A nanobody for the catalytic domain of a formamidopyrimidine-DNA glycosylase

The site addressed here posed a mixed chemical problem. One side was a helix rich in acid (Glu122, Glu123, Glu126), which favors positive charge and hydrogen-bonding groups. Beside it lay a strand with Gly69 and the exposed ring of Phe70, which favors flat, nonpolar contact. Next came a polar loop, Gln44 to Gly49, with many backbone groups to satisfy. The target was the catalytic domain of a formamidopyrimidine-DNA glycosylase, an enzyme family that removes oxidized bases from DNA. Every structure and every effect on binding described below was computed by a structure prediction model; none was measured in a laboratory.

Target sequence: MELPEMTRIGGQLKEELLSKSFTELIFTDKVNKLAEWGFINLRQCDITGSKITNVRSNGHYVFIEMESGFSLVFGDLVGKILYHKKKEDISAKFTLAFVLSDNSVLTFHTSLYGYAIALTQEEIDEHKYIGHSGISPLDN

The binder was a nanobody, numbered here sequentially along the chain rather than by an antibody scheme.

Starting nanobody sequence: QVQLVESGGGLVQAGGSLRLSCAASGFTSSPKYLAWYRQAPGKEREWVAAIYSKSGELKYADSVKGRFTISRDNAKNTVYLQMNSLKPEDTAVYYCYVFNYGSYWGQGTQVTVSA

Computed backbone of the complex, before any changes:
């Protein structure tokens, strides 16, 4: 996924997700391998029940920040992140889906690898790449 | 095995106070994140308050700021929620939540606030 596209996705998601909360996650079998590789921790880290307060991007990663202090972080994926106004609108395959409080759905799909991982701000600050814009090829 | 046991719920009149406790045991390492959630009848579970273990930072949902205080006693492995100025809208089952390489939930304690 190109860096301008991650910035565009971040802006679009902020418009759609703000003030909503995740109510259910739908996993496919592909999640197991990505979790084993450390790209996804969402079977272990429950992000449901907390209001989304902000969505931002550093050009490489999108951060969906929640009132609880967890952020859902997307990045380094070979695939797509799509928003659907309702579950019935999903027509493409996905690796993982996030149901929102208004029954809209966010889908995450990757054909190879990619982060869909929940981190606290402390974990983001300590992460070698995700939290450090000066390390990314396109970060400032 | 990990266990979270809530206590301190009950019936209270609006404007009153309650203190909830959550005794945590069975963790092999210090919990990273400790929180309270609540679920009113027919509603989705919602986050209320949290402590980040490393920094000690405290966070609160807007609906409870200034009325609720989360705290921790590390010696007793216990998390507290002091609830003041209670409103009927605070009526819910309150759940203790711990994240430490996994999500752990208590069984809940009922809080009922009458008008």
């Amino acid at each position: 996924m190109e860096l301008p596209e991650m910035t565009r996705i971040g802006g679009q998601l902020k418009e759609e997700l703000l003030s909503k909360s995740f109510t259910e996650l739908i996993f496919t079998d592909k999640v197991n391998k990505l979790a084993e590789w450390g790209f996804i921790n969402l079977r272990q880290c429950d992000i449901t029940g907390s209001k989304i307060t902000n969505v931002r991007s550093n050009g490489h990663y999108v951060f969906i920040e929640m009132e609880s202090g967890f952020s859902l972080v997307f990045g380094d994926l070979v695939g797509k992140i799509l928003y659907h106004k309702k579950k019935e609108d999903i027509s493409a395959k996905f690796t993982l889906a996030f149901v929102l409080s208004d029954n809209s759905v966010l889908t995450f799909h990757t054909s190879l690898y990619g982060y869909a991982i929940a981190l606290t701000q402390e974990e983001i600050d300590e992460h070698k790449y995700i939290g450090h814009s000066g390390i990314s090829p396109l970060d400032n | 095995q990990v266990q979270l046991v809530e206590s301190g719920g009950g019936l209270v009149q609006a404007g009153g106070s309650l203190r909830l406790s959550c005794a945590a045991s069975g963790f092999t390492s210090s919990p990273k994140y400790l929180a309270w959630y609540r679920q009113a009848p027919g509603k989705e579970r919602e986050w209320v308050a949290a402590i980040y273990s490393k920094s000690g930072e405290l966070k609160y949902a807007d609906s409870v700021k200034g009325r609720f205080t989360i705290s921790r006693d590390n010696a007793k492995n216990t998390v507290y929620l002091q609830m003041n100025s209670l409103k009927p809208e605070d009526t819910a089952v309150y759940y203790c939540y711990v994240f430490n390489y996994g999500s752990y939930w208590g069984q809940g304690t009922q809080v009922t606030v009458s008008a």

In the starting model, the binder's Lys32 and Lys54 formed salt bridges with the target's Glu123 and Glu126. Tyr33 and Phe99 lay against Phe70, Tyr52 covered Gly69, and Ser103 hydrogen-bonded with the Gln44 to Asp46 loop. This design was the first template.

1. The first candidate carried Ala50→Leu in CDR2, and its predicted binding was far weaker, so the template stayed. Ala50 had made only slight contact with the target's Ser68. With leucine, the model found no placement it could trust, so there were no new contacts to read. The likely problem was size: a bulkier side chain where a very small one had fitted.

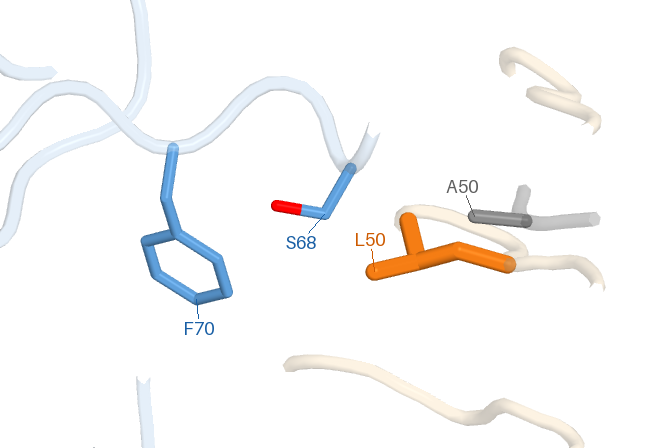
Close-up of Ala50→Leu, old side chain gray and new one orange, with the target's Ser68 and Phe70 in blue. Only one of the repeated predictions is pictured each time, with dashes for its possible hydrogen bonds; only those that persist from model to model count as bonds in the text.

2. Tyr97→Trp, in CDR3, left predicted affinity about where it was, and the template was kept. Tyr97 had only grazed the target's Asp46, whereas Trp97 packed against Cys45, and the binder's Phe99 picked up contact with Gln44. Against that, Arg45 lost its hydrogen bond to Thr48, and Ser103 lost its bonds with the backbones of Gln44 (the backbone-to-backbone one) and Asp46. These gains and losses may roughly have cancelled.

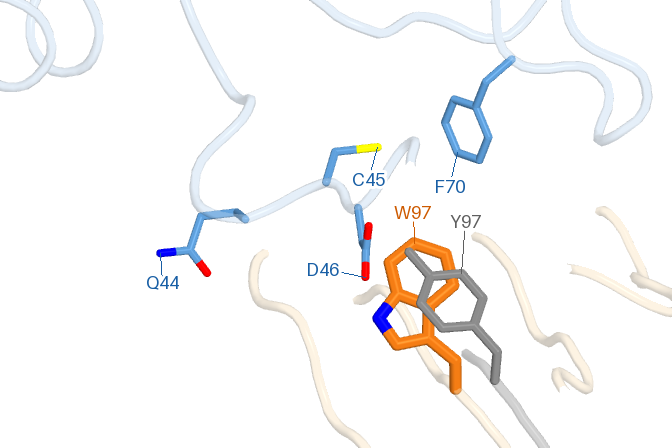
Close-up of Tyr97→Trp with the target's Gln44, Cys45, Asp46 and Phe70.

3. The next candidate, with Tyr33→Leu in CDR1, was expected to be a much weaker binder and was set aside. The Tyr33 side chain had hydrogen-bonded to the backbone of the target's Ser68 while its ring lay on Phe70. No reliable pose emerged with leucine. Leucine is nonpolar but has no aromatic ring to set against Phe70, which is a plausible reason for the loss.

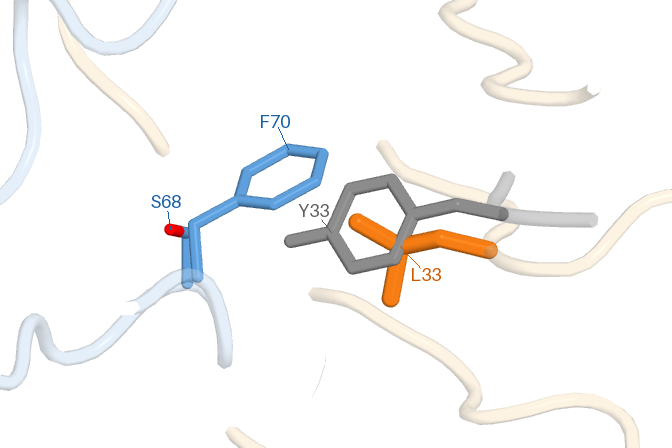
Close-up of Tyr33→Leu with the target's Ser68 and Phe70.

4. Phe99→Tyr, in CDR3, had a positive predicted effect, and the candidate became the new template. Both side chains packed on the target's Cys45 and Phe70, so the listed contacts do not explain the gain. The mutation added only a hydroxyl group, which may have suited the polar surroundings better than a bare ring edge.

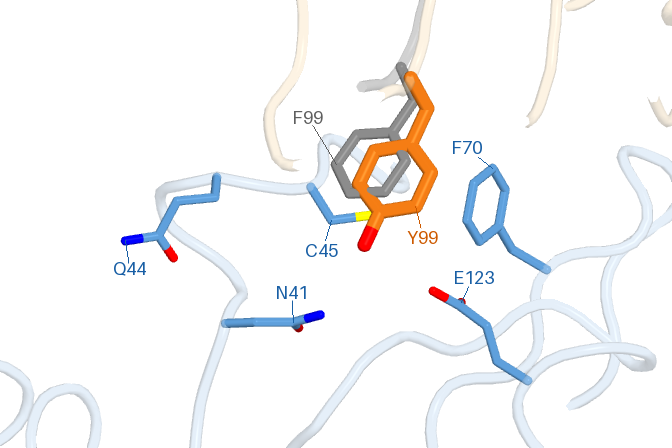
Close-up of Phe99→Tyr with the target's Asn41, Gln44, Cys45, Phe70 and Glu123.

5. With Tyr99 in place, Tyr33→Lys was predicted to weaken binding severely, and the template did not change. Tyr33 still bonded to the Ser68 backbone and packed on Ser68 and Phe70. Lysine yielded no dependable model, even though acidic residues lay nearby. Its positive charge probably could not replace an aromatic ring over Phe70.

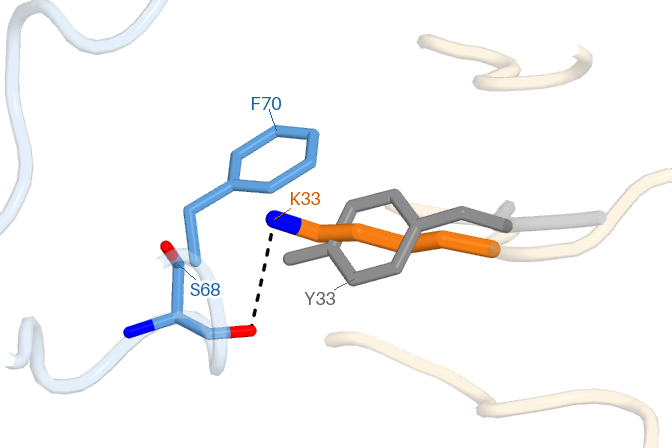
Close-up of Tyr33→Lys with the target's Ser68 and Phe70.

6. Ser103→Ile, in CDR3, brought a strongly negative predicted effect, so this candidate was dropped. Ser103 had been well bonded to the target loop: its backbone paired with that of Gln44, and its side chain hydrogen-bonded to the backbones of Gln44 and Asp46. Isoleucine gave no pose worth trusting. It is larger than serine and cannot form side-chain hydrogen bonds, and either difference could account for the result.

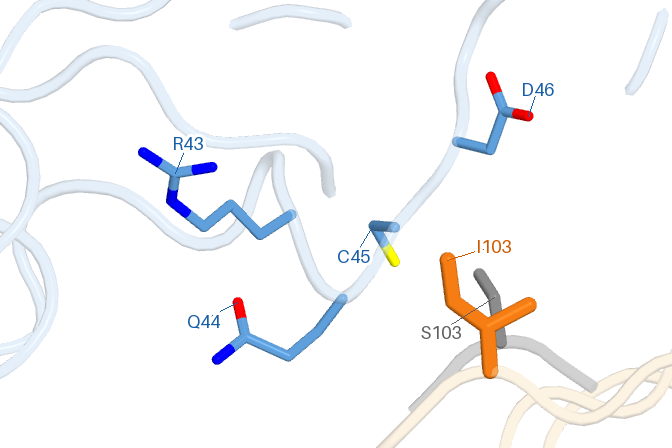
Close-up of Ser103→Ile with the target's Arg43, Gln44, Cys45 and Asp46.

7. Tyr33→Arg was tried next, and predicted affinity was again much lower; the template remained. The tyrosine contacts at stake were those with Ser68 and Phe70, and the arginine version could not be placed with confidence. Arginine can form hydrogen bonds and carries a positive charge, but it lacks an aromatic ring, which again seems the likeliest shortfall.

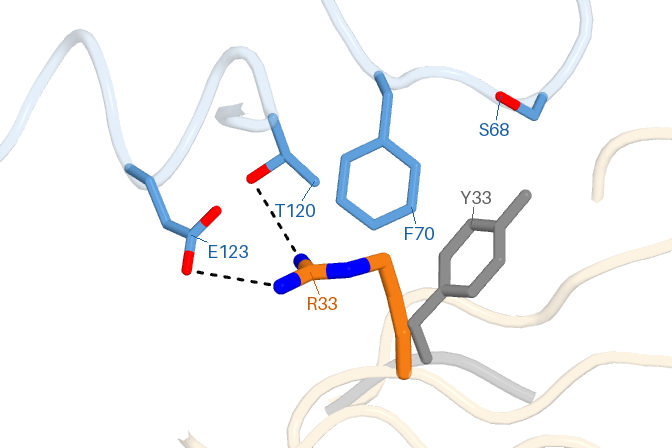
Close-up of Tyr33→Arg with the target's Ser68, Phe70, Thr120 and Glu123.

8. Lys54→Tyr, in CDR2, made for a weaker predicted binder, and the template was retained. Lys54 had packed on the target's Glu122 and formed a salt bridge with Glu126. Tyr54 kept the first contact but lost the second. Tyr52 gained a hydrogen bond to the Ser68 backbone, while Tyr33 no longer packed on Ser68. The lost charge pairing with an acidic helix is the simplest explanation.

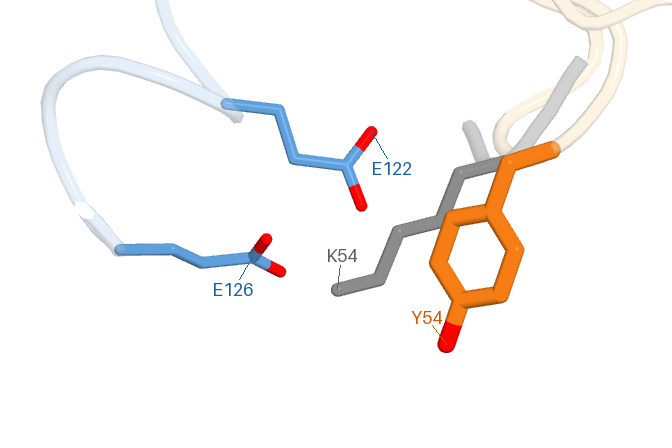
Close-up of Lys54→Tyr with the target's Glu122 and Glu126.

9. The candidate with Tyr99→Ile was predicted to bind less strongly, and it was not carried forward. Ile99 still touched Phe70 but no longer Cys45. Nearby, Ser103 lost its backbone pairing with Gln44 and its side-chain bond to the Asp46 backbone, though Tyr52 gained a bond to the Ser68 backbone. Isoleucine offers neither a ring nor a hydroxyl, and this position probably benefited from both.

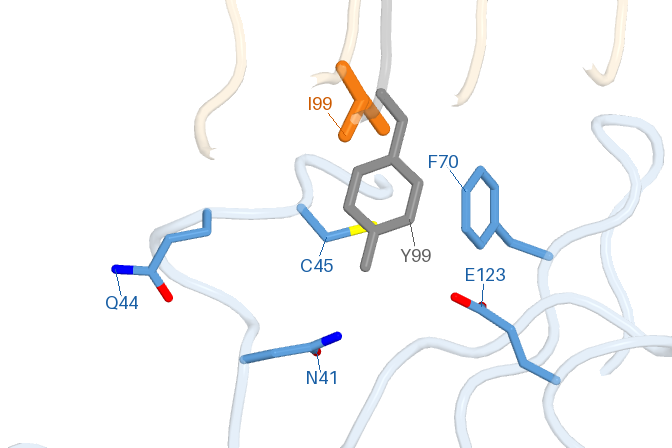
Close-up of Tyr99→Ile with the target's Asn41, Gln44, Cys45, Phe70 and Glu123.

10. Tyr33→Phe produced almost no change in predicted binding, and the template stayed in place. Phe33 kept its contact with the target's Phe70 but lost the hydrogen bond to the Ser68 backbone and the packing on Ser68. Elsewhere, Tyr52 gained a bond to that same backbone and Tyr97 packed on Asp46. The ring therefore appeared to matter more here than the hydroxyl, whose loss may have been offset by Tyr52.

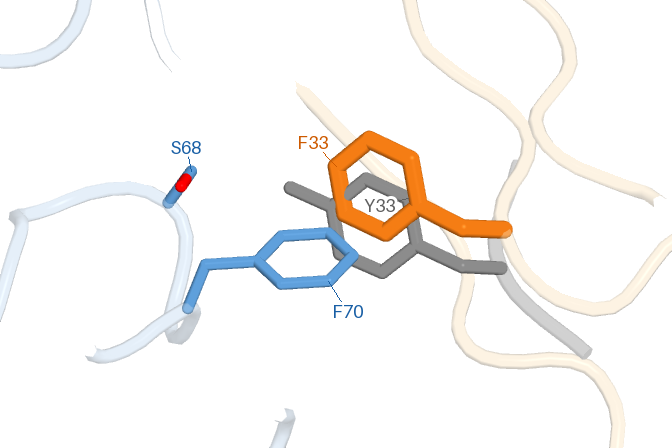
Close-up of Tyr33→Phe with the target's Ser68 and Phe70.

11. For Ser103→His, predicted binding was far weaker, and the candidate was rejected. The serine had the same bonds to Gln44 and Asp46 as before, and histidine left the model without a convincing pose. Since histidine can itself form hydrogen bonds, polarity alone was evidently not enough; its greater size may have been the obstacle.

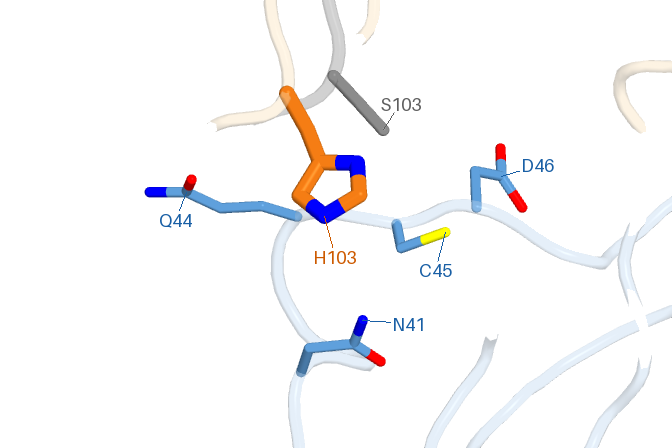
Close-up of Ser103→His with the target's Asn41, Gln44, Cys45 and Asp46.

12. Tyr52→Phe, in CDR2, was predicted to strengthen binding and was carried forward as the new template. Tyr52 had hydrogen-bonded to the backbone of the target's Gly69 and packed on Gly69 and Glu122. Phe52 gave up that bond and packed on Gly69 and Thr120. Lys59 and Tyr97 gained contacts with Ser68 and Asp46, while Tyr33 lost packing on Ser68 and Arg45 its bond to Thr48. A nonpolar ring may simply have been easier to bury here than one with a hydroxyl.

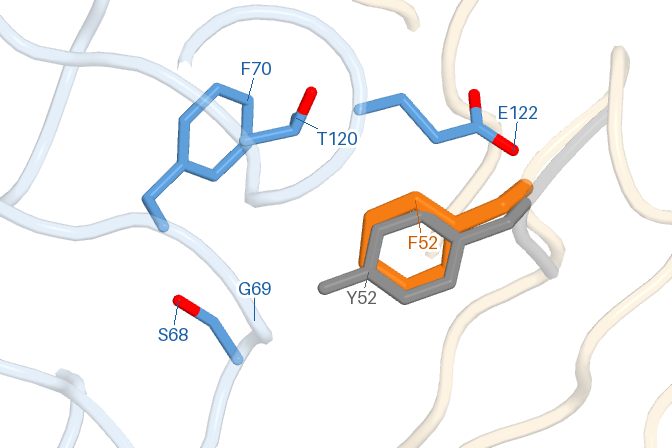
Close-up of Tyr52→Phe with the target's Ser68, Gly69, Phe70, Thr120 and Glu122.

13. Tyr99→Phe, which undid the earlier change at this position on the newer template, had a negative predicted effect and was not kept. The phenylalanine still packed on the target's Cys45 and Phe70 but lost contact with Gln44. The hydroxyl was thus favored in both backgrounds, perhaps because it suits a partly polar setting.

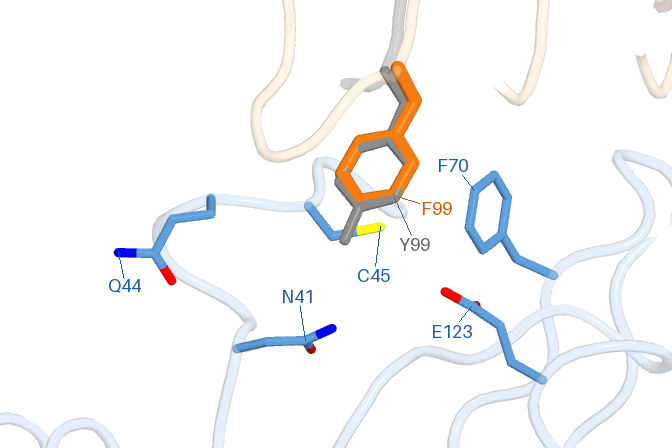
Close-up of Tyr99→Phe with the target's Asn41, Gln44, Cys45, Phe70 and Glu123.

14. Ser103→Pro was expected to be a much poorer binder, leaving the template as it was. It put at risk the serine's backbone pairing with Gln44 and its side-chain bonds to the loop, and no trustworthy pose resulted. Proline has no backbone N–H and no polar side chain, so it is poorly equipped to replace such bonds.

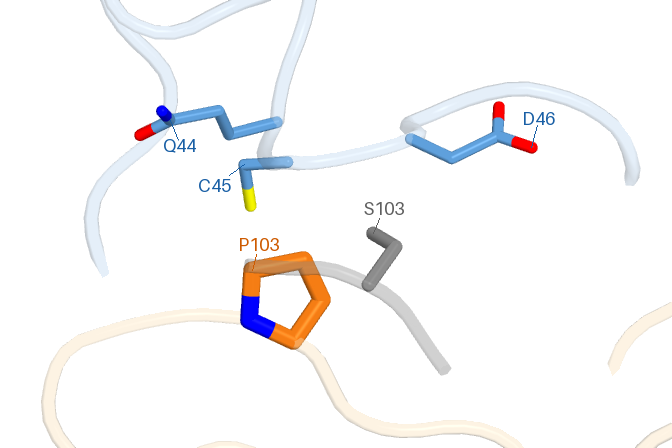
Close-up of Ser103→Pro with the target's Gln44, Cys45 and Asp46.

15. Phe52→Trp lowered predicted affinity by a large margin, and the template was unchanged. On paper the contacts looked richer: Trp52 kept Gly69 and Thr120, added Phe70, and hydrogen-bonded to the Ser68 backbone. They do not explain the loss. Tryptophan's extra bulk may have carried a cost that a contact list does not show.

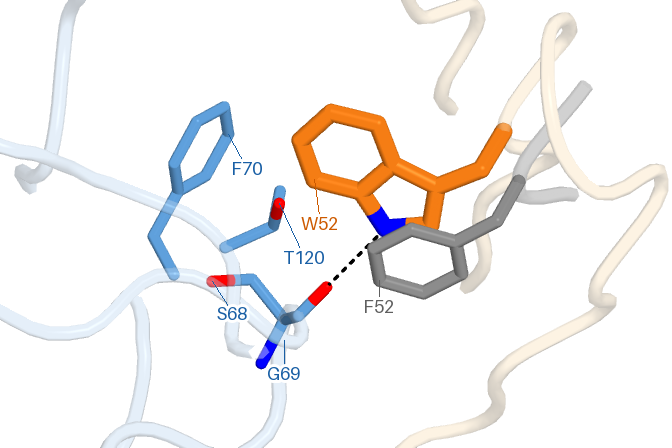
Close-up of Phe52→Trp with the target's Ser68, Gly69, Phe70 and Thr120.

16. With Ser103→Phe, the predicted effect was strongly negative, and the candidate went no further. Phe103 packed on the target's Gln44, Cys45 and Phe70, but all of the serine's hydrogen bonds to the loop were gone. Tyr99 shifted from Cys45 to Glu123, where it gained a hydrogen bond, and Tyr97 lost Asp46. The added ring contact apparently did not repay the lost bonds.

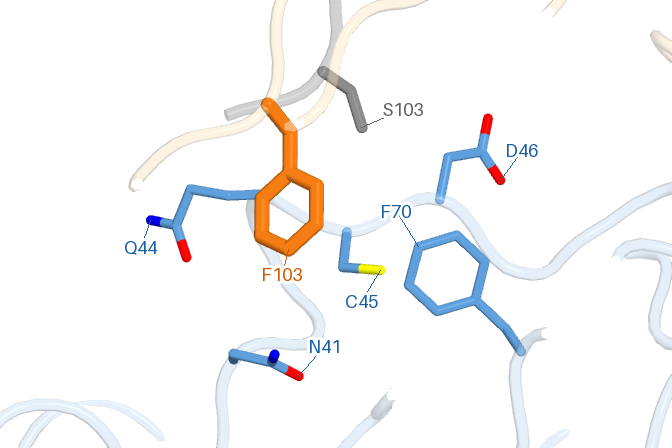
Close-up of Ser103→Phe with the target's Asn41, Gln44, Cys45, Asp46 and Phe70.

17. Ser55→Tyr, in CDR2, was predicted to weaken binding, so the template held. The Ser55 side chain had hydrogen-bonded to the target's Glu122; Tyr55 made only marginal contact with that residue, and Lys59 lost its packing on Ser68. A small hydroxyl side chain probably suited this spot beside the acid better than a large ring.

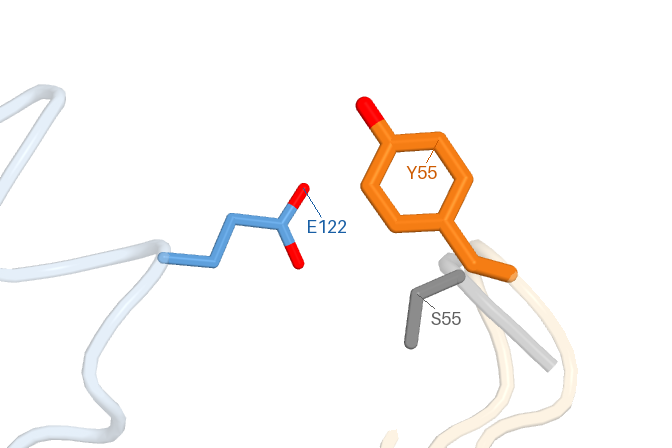
Close-up of Ser55→Tyr with the target's Glu122.

18. Gly102→Thr, in CDR3, gave stronger predicted binding and became the template. Gly102 had hardly met the target's Gln44, whereas Thr102 packed on it. Lys32, Tyr33 and Phe52 also gained packing on Glu123, Ser68 and Glu122, while Tyr97 lost Asp46 and Ser103 its side-chain bond to the Gln44 backbone. Giving a bare position a modest side chain next to Gln44 probably helped.

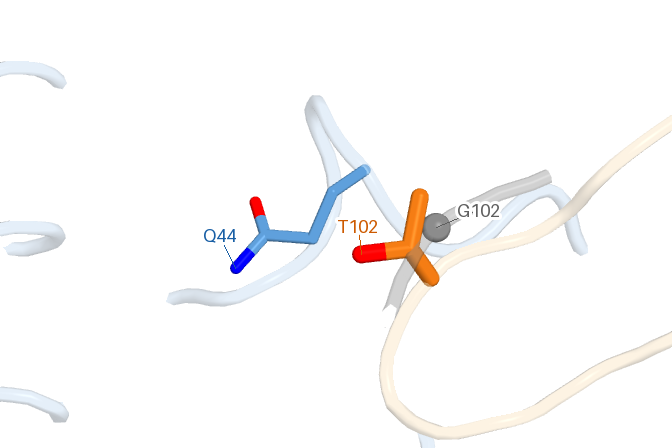
Close-up of Gly102→Thr with the target's Gln44.

That last candidate was the best overall. It combined Phe99→Tyr, Tyr52→Phe and Gly102→Thr, and its predicted binding was far stronger than that of the starting nanobody.

Final nanobody sequence: QVQLVESGGGLVQAGGSLRLSCAASGFTSSPKYLAWYRQAPGKEREWVAAIFSKSGELKYADSVKGRFTISRDNAKNTVYLQMNSLKPEDTAVYYCYVYNYTSYWGQGTQVTVSA

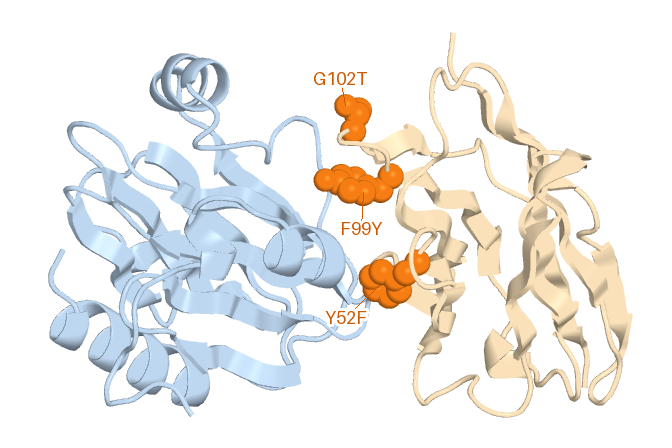
The whole final complex, target pale blue and nanobody pale orange, with the side chains that differ from the start shown as orange spheres.

What this target wants from a binder, as far as the predictions show, is aromatic contact over the strand, precise hydrogen bonding at the loop, and positive charge toward the acidic helix. Position 33 favored an aromatic ring over Phe70: tyrosine and phenylalanine were nearly equal, while leucine, lysine and arginine fared far worse. Position 99 favored tyrosine over phenylalanine and isoleucine; in the final model it also hydrogen-bonded to Glu123. Position 52 favored phenylalanine, with tyrosine behind it and tryptophan far behind.

At the loop, position 103 favored serine over every replacement tried, whether greasy, aromatic, polar or rigid, so it is best left alone. Threonine at 102 was preferred to glycine, though several contacts shifted at once and its packing on Gln44 may not be the whole reason. Position 97 tolerated tyrosine or tryptophan. Facing the helix, the predictions favored keeping Lys54 near Glu126 and a small hydroxyl side chain at 55 near Glu122. Position 50 favored alanine over leucine, the only alternative tested there.

The main things to avoid are bulk at positions 50, 55 and 103, and loss of the ring at 33 or of the positive charge at 54. One open question is the binder's Asp62, which sits close to the target's Glu67 with like charge but also bonds to it through its backbone. No mutation there was tried.